Substitutions in a minibinder directed against TssJ

The target is the type VI secretion system lipoprotein TssJ.

Target sequence: MASLAQKLGFIFLALMLSGCGVADRVGSRFDDTWAGDLFANPERVQVAVEAGDSVNPDVDGDPLSVVVRIYQLTERPPFATASPRQLWRDDEAALGDSLLSRRELTVLPGERAVDTAALAPRAQFVGVAAFFRNTVSGAWHVLFDAEALREGGWLGASDGVRLRLVGDRIEVERGENLLSE

Starting binder sequence: SEEDLSDFEKENYYFSRMNRSIKQGDLDAAAAYMRLFQGYVEETGREFTEQERALMALLFYLLYLRAAAQ

Co-folded model of the target and the binder:
């Protein structure tokens, strides 16, 4: 028979997994159900992020994980001109009315994460920010044109935009033709 | 070294050390790093990502298995 410790551990693990990430997909707002989004707007944006083994090194050269945020935006200037700290601390204030949606993922060195979300009808841009320790010398954010995504057929069931995080910069592996200036 | 890191850099530092400790089988070090990581995320008020929650859940499961084996 399972011990009390085993039963409590399983219950705790189930509770942790139930709270993990699922809330972002299901309960962000009453009118933003995941099922309603899928049926009402079948167009989806997929962003795959792969981190190199030496990504985001600390002062000793040890690679660190990176938090990546994916924004859907009505206009580009607030995102294009924001500092990484402004976005990190209060992206709702930095992006203001341009912000339609915000999703977040974490990538460990040498690992990959994928985000898929319904493309909002008013979205003009998809912005991706990687919060590297050092953003002075690297390309820490990129923008994609939502019209180019639609016209190029990227919103179907196939592979979407693919990014690689190398050192302190984002490299576009798939979707470079979709970049907004 | 840890001192001089910004708060979001500290999150990444401790999360990465938690993962490395898990891979090395040092669950006590991993748990210590997890507590520090959680503290810095809670100070910012942001939610944990799906990937962060998954790694923490894995660590709790491994700690549970160790306790059950004793």
């Amino acid at each position: 028979m399972a011990s009390l410790a085993q039963k409590l551990g399983f219950i705790f693990l189930a509770l942790m997994l139930s709270g993990c990430g699922v809330a972002d997909r299901v309960g962000s707002r009453f009118d933003d159900t995941w099922a309603g989004d899928l049926f009402a707007n079948p167009e989806r944006v997929q962003v795959a992020v792969e981190a190199g083994d030496s990504v985001n090194p600390d002062v000793d050269g040890d690679p660190l994980s990176v938090v990546v945020r994916i924004y859907q935006l009505t206009e580009r200037p607030p995102f294009a001109t924001a500092s990484p700290r402004q976005l990190w601390r209060d992206d709702e204030a930095a992006l203001g009315d341009s912000l339609l949606s915000r999703r977040e993922l974490t990538v460990l060195p040498g690992e990959r994460a994928v985000d898929t979300a319904a493309l909002a009808p008013r979205a003009q841009f998809v912005g991706v920010a990687a919060f590297f320790r050092n953003t002075v010398s690297g390309a820490w954010h990129v923008l994609f044109d939502a019209e180019a995504l639609r016209e190029g057929g990227w919103l179907g069931a196939s592979d979407g935009v693919r990014l690689r995080l190398v050192g302190d910069r984002i490299e576009v592996e798939r979707g470079e033709n979709l970049l907004s200036e | 070294s840890e001192e001089d890191l910004s708060d979001f850099e500290k999150e990444n530092y401790y999360f990465s050390r938690m993962n490395r400790s898990i891979k090395q089988g040092d669950l006590d070090a991993a748990a210590a790093y997890m507590r520090l990581f959680q503290g810095y995320v809670e100070e910012t008020g942001r939610e944990f990502t799906e990937q962060e929650r998954a790694l923490m859940a894995l660590l709790f499961y491994l700690l549970y298995l160790r306790a059950a084996a004793q």

All structures and effects on binding described here are computed predictions, not laboratory measurements.

1. The first design combines F15N, E50K and F60E. Binder F15, in helix 1, rests against target S65, T106 and L108; in helix 3, E50 grazes target C20 and F60 has no steady partner. Predicted binding deteriorates sharply, and no reliable complex emerges. Lost aromatic packing at position 15 is a plausible cause, although the substitutions cannot be separated.

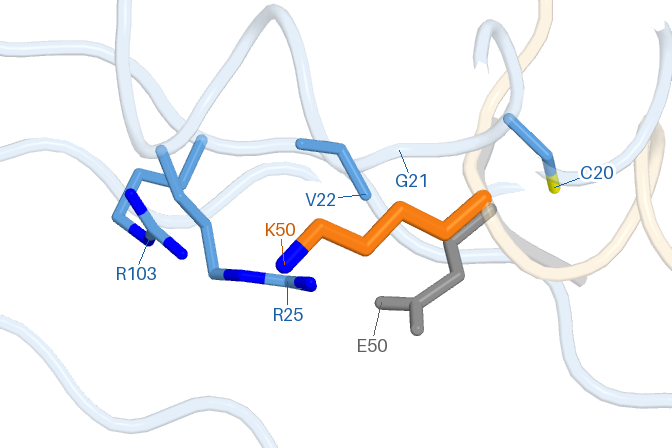
E50K, with the old side chain gray, the new one orange, and target residues including C20, R25 and R103 blue. These views use one predicted model apiece and draw its polar contacts as dashes; a bond that most other predictions lack is treated as absent in the text.

2. Q51M and L55F alter helix 3, where Q51 meets target L105, T106 and A113 and hydrogen-bonds to the T106 backbone, while L55 brushes target L108. The binder is predicted to hold on far more loosely than the starting design. Its placement is uncertain, but methionine cannot reproduce an amide's hydrogen bonding, which may matter here.

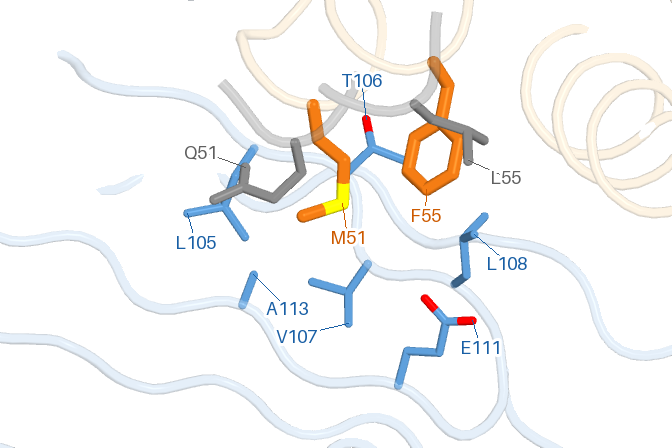
Q51M and L55F with target L105, T106, L108 and A113.

3. Next come N12Q, N19Q and E50A. In helix 1, N12 touches target L64 and S65, hydrogen-bonding to the S65 backbone, and N19 touches target L108; binder E50 is peripheral. The modelled variant is seemingly a weaker binder. Q12 adds hydrogen bonds to target N56 and the F131 backbone, and Q19 bonds to target E111. However, the binder shifts and its K23 loses a salt bridge to E111, perhaps outweighing these gains.

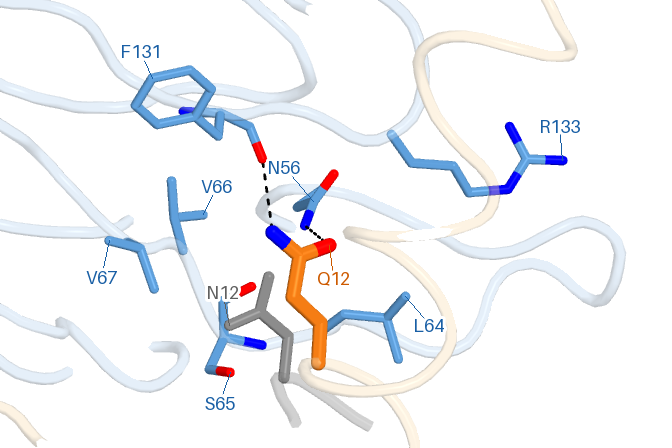
N12Q with target N56, L64, S65 and F131.

4. S16W replaces a helix 1 serine that touches target L64 and bonds to the S65 backbone, while Y64R replaces a helix 3 tyrosine lying against target A5 and G9. Together they severely compromise predicted affinity. No dependable arrangement results, possibly because tryptophan is too bulky to sit so near the target backbone.

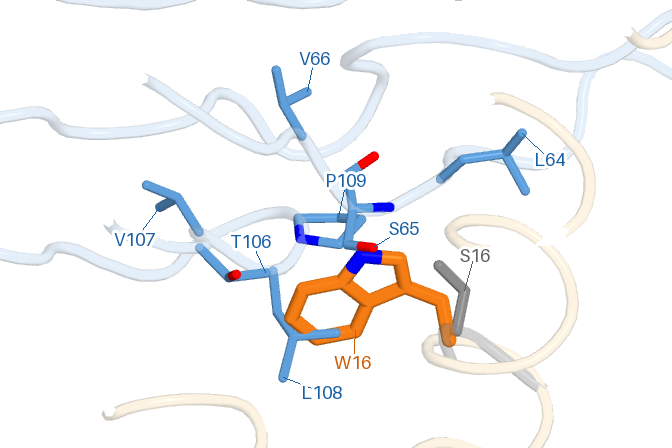
S16W with target L64, S65, L108 and P109.

5. N12Q revisits the asparagine beside target L64 and S65, now with R53K in helix 3, where arginine touches target C20. The pair likely leaves complex formation unaffected in the model. Q12 bonds to target N56 and the F131 backbone instead of S65, K53 approaches the like-charged target R25, and binder K23 loses its salt bridge. Gains and losses may cancel.

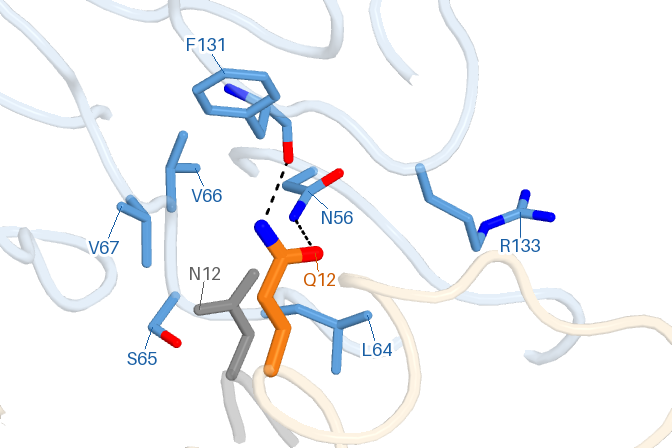
N12Q with target N56, S65, F131 and R133.

6. This design carries R20Q, E52D and Y64R. Binder R20, in helix 1, skims target D62; E52, in helix 3, hydrogen-bonds to target T106; and Y64 meets target A5 and G9. Computed binding deteriorates greatly, leaving no trustworthy placement. Aspartate may be too short to reach T106, though Y64R, shared with design 4, could also contribute.

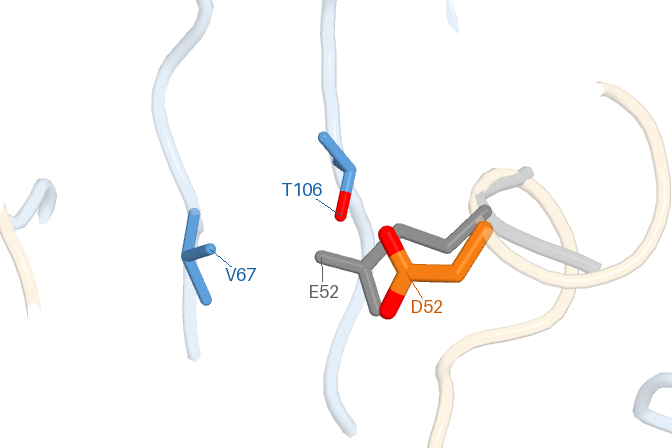
E52D with target V67 and T106.

7. R53K and F60R change the arginine touching target C20 and a phenylalanine with no lasting contact. The binder is expected to hold on about as tightly as the starting design, still the best design so far. It shifts, and neither new residue steadily engages the target, suggesting that both positions contribute little.

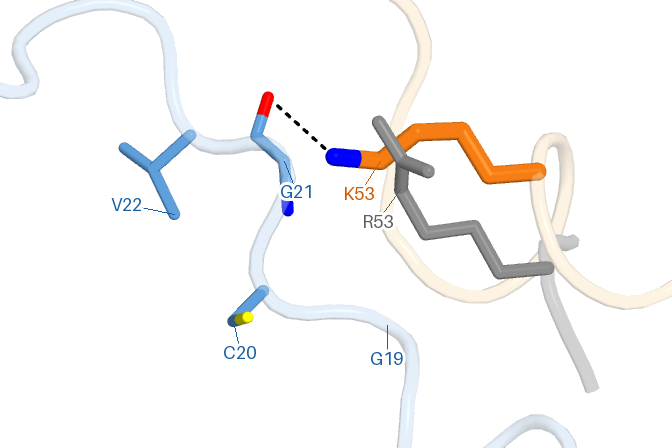
R53K with target G19, C20, G21 and V22.

8. F8Q, F15L and R17L all fall in helix 1. F8 lies against target W88 and F131, F15 covers target S65, T106 and L108, and R17 forms a salt bridge with target D62. In the model, the variant appears a much weaker binder and cannot be placed confidently. Removing both rings and a charge pair probably strips away too much of this helix's binding face.

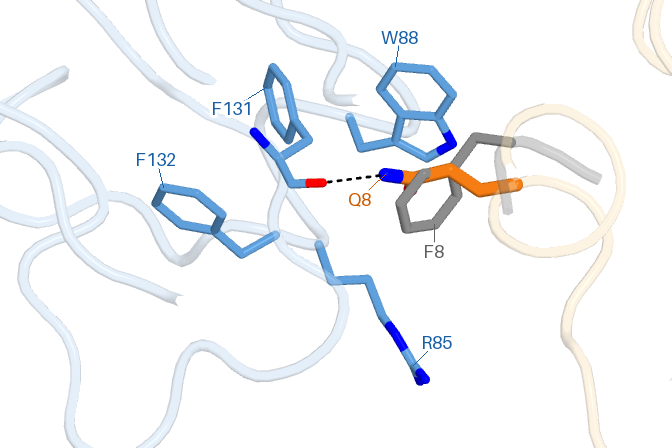
F8Q with target R85, W88, F131 and F132.

9. E9F, in helix 1, replaces a glutamate touching target R133. It comes with E52D, shortening the partner of target T106, and F60V, outside the steady interface. Predicted affinity is heavily compromised, with no credible complex. E52D is again suspect, but so is removing an acid beside a target arginine.

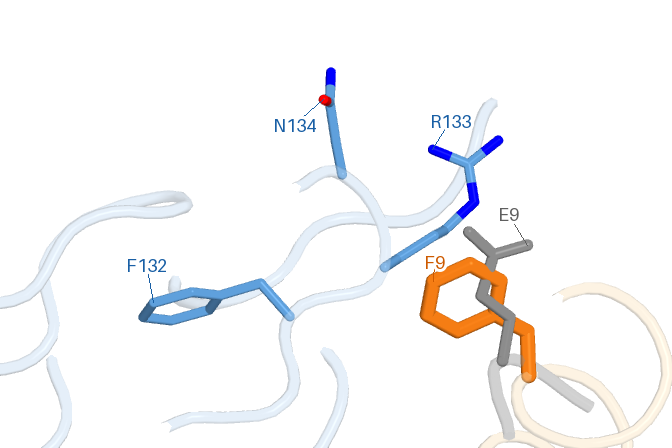
E9F with target F132, R133 and N134.

10. R46Q changes a binder loop residue resting on target W88, while E52R and L55F change those bonded to target T106 and grazing target L108. The combination is predicted to strongly disfavor complex formation. Without a reliable structure the cause stays open; candidates include lost packing on W88, charge reversal beside T106 and the larger ring at position 55.

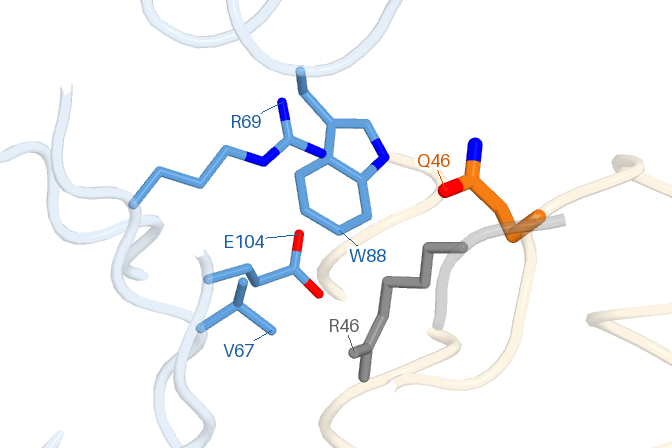
R46Q with target V67, R69, W88 and E104.

11. N12V, F15H and R53V alter the binder's contacts with target L64 and S65, with target S65, T106 and L108, and with target C20, respectively. Modelled binding deteriorates markedly, and the interface is unresolved. Short, branched valine may suit position 12 poorly, and the more polar histidine may not replace phenylalanine's packing.

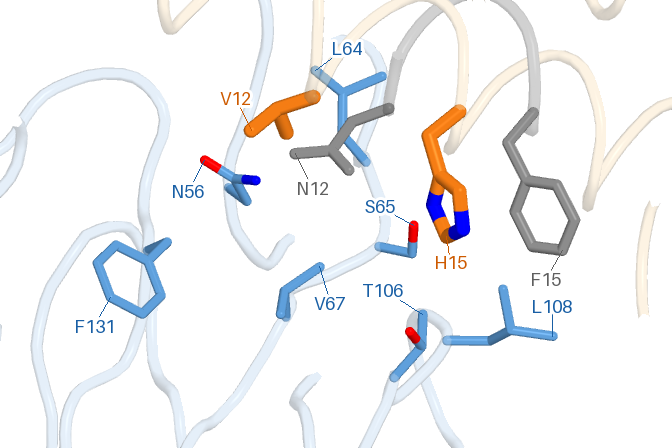
N12V and F15H with target L64, S65, T106 and L108.

12. N12M and S16T replace residues a helical turn apart, both touching target L64 and bonding to the S65 backbone. The binder is predicted to hold on more tightly than the best design so far, and both substitutions are carried forward. It repositions, with M12 against target L64 and R133, while T16 keeps the serine's contacts and adds target P109. Extra packing may more than repay the hydrogen bond lost at position 12.

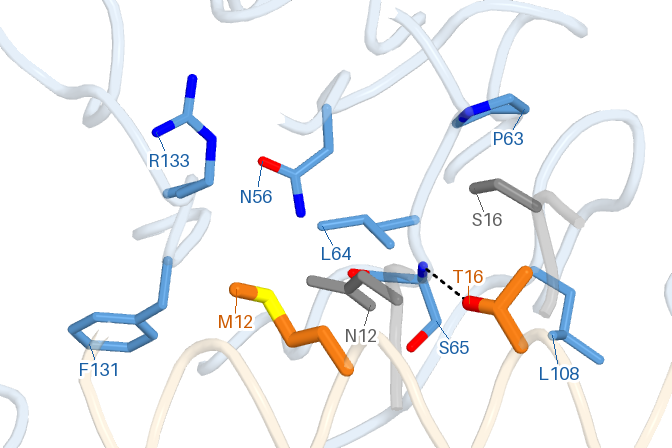
N12M and S16T with target L64, S65 and R133.

13. E9K, E11K and L62F are added to this design. In helix 1, E9 touches target R133 and E11 skims target W88; L62, in helix 3, has no steady partner. The modelled variant is seemingly a far weaker binder, with no convincing placement. The new lysines may be repelled by target arginines such as R133.

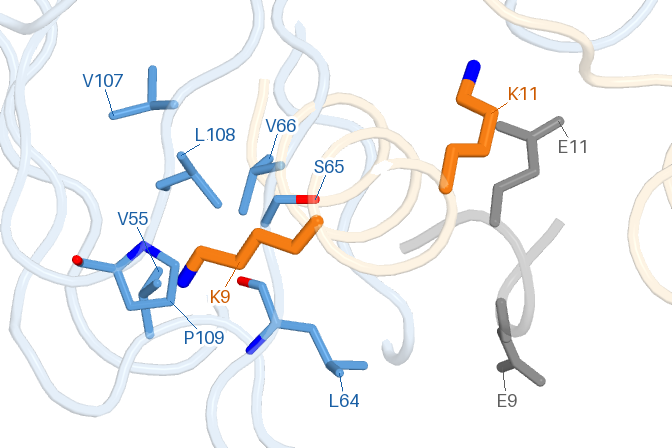
E9K and E11K with target L64, S65, V66 and L108.

14. F8W enlarges the ring against target W88 and F131, M12Q replaces the methionine on target L64 and R133, and T16S restores serine where threonine meets target L64, S65 and P109. These substitutions improve predicted affinity and are all kept. The binder shifts, and W8 spreads across target P84, R85, W88, F131 and F132, hydrogen-bonding to the backbone of the last two. Q12 bonds to target N56 and the S65 and F131 backbones. Binder D7 and R46 gain salt bridges to target R89 and E104, respectively, and E11 settles against target W88. Since designs 3 and 5 contain Q12 and S16 without benefit, the larger, hydrogen-bonding indole is a likely contributor, though it is not tested alone.

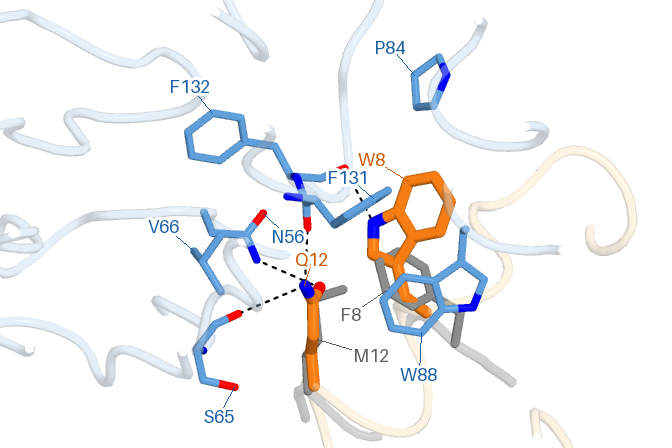
F8W and M12Q with target N56, S65, P84, W88, F131 and F132.

15. D7E lengthens a binder loop residue that touches target W88 and pairs with target R85 and R89. The accompanying M34R, in helix 2, and F60D affect residues without steady contacts. Complex formation is predicted to be essentially unaffected, and the substitutions are not retained. E7 keeps both salt bridges while R34 and D60 stay unengaged, suggesting that either acid suits position 7.

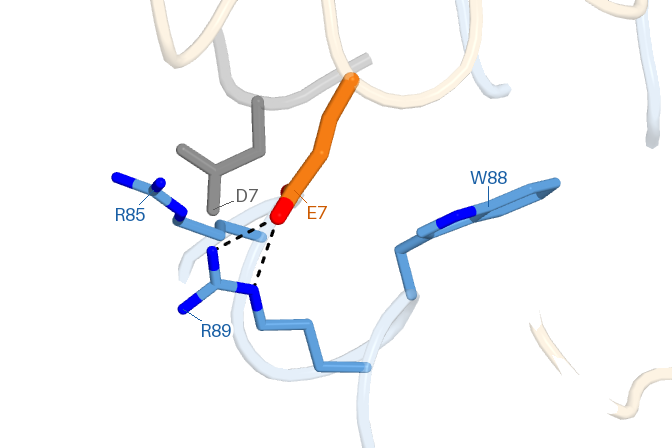
D7E with target R85, W88 and R89.

16. S6L and T44A accompany D7E, again at the aspartate paired with target R85 and R89. Binder loop residue S6 brushes target R85 and R133, and T44, in helix 2, rests on target W88. Predicted binding remains comparable, so the best design so far stands. L6 has no steady contact, E7 pairs only with R89, and A44 scarcely reaches W88. New packing of binder R46 against target E104 may compensate.

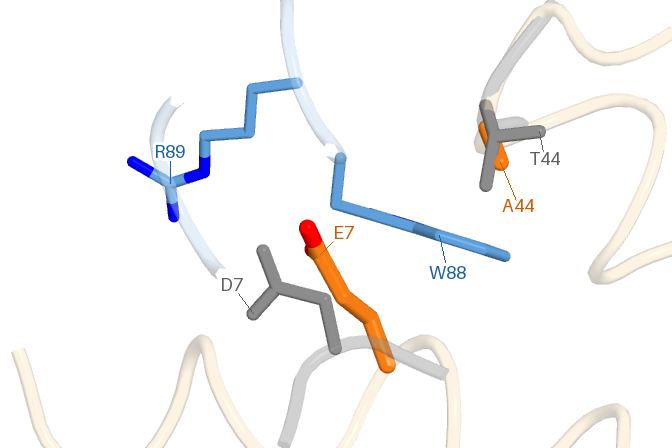
D7E and T44A with target W88 and R89.

Design 14 is the best overall. It differs from the start only by F8W and N12Q, yet is predicted to bind far better, with a confidently modelled interface.

Final sequence: SEEDLSDWEKEQYYFSRMNRSIKQGDLDAAAAYMRLFQGYVEETGREFTEQERALMALLFYLLYLRAAAQ

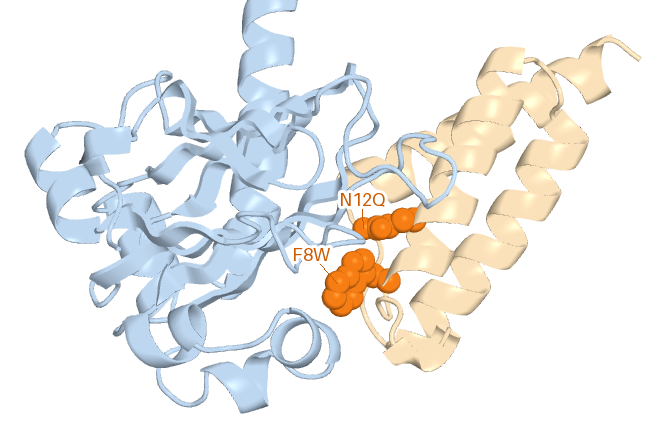
The final complex, with the target pale blue, the binder pale orange, and the substituted side chains W8 and Q12 as orange spheres.

The predictions favor an interface carried largely by helix 1. Its preferred face has tryptophan at position 8 against target W88, F131 and F132, phenylalanine at 15 over target S65, T106 and L108, and a small hydroxyl residue at 16 beside the target S65 backbone. Position 12 accommodates a long, flexible side chain: glutamine alongside W8, or methionine alongside T16. Support comes from an acid at binder position 7 facing target R85 and R89, from binder R46 against target W88 and E104, and from binder Q51 and E52, both hydrogen-bonded to target T106. Binder positions 34, 53 and 60 appear tolerant of the charged replacements in designs 7 and 15.

The predictions argue against losing the hydrophobic rings at binder positions 8 and 15, placing great bulk at 16, reversing the charges at 9 and 11, or disturbing Q51 and E52. Each of these cautions is inferred from designs that carry several substitutions at once.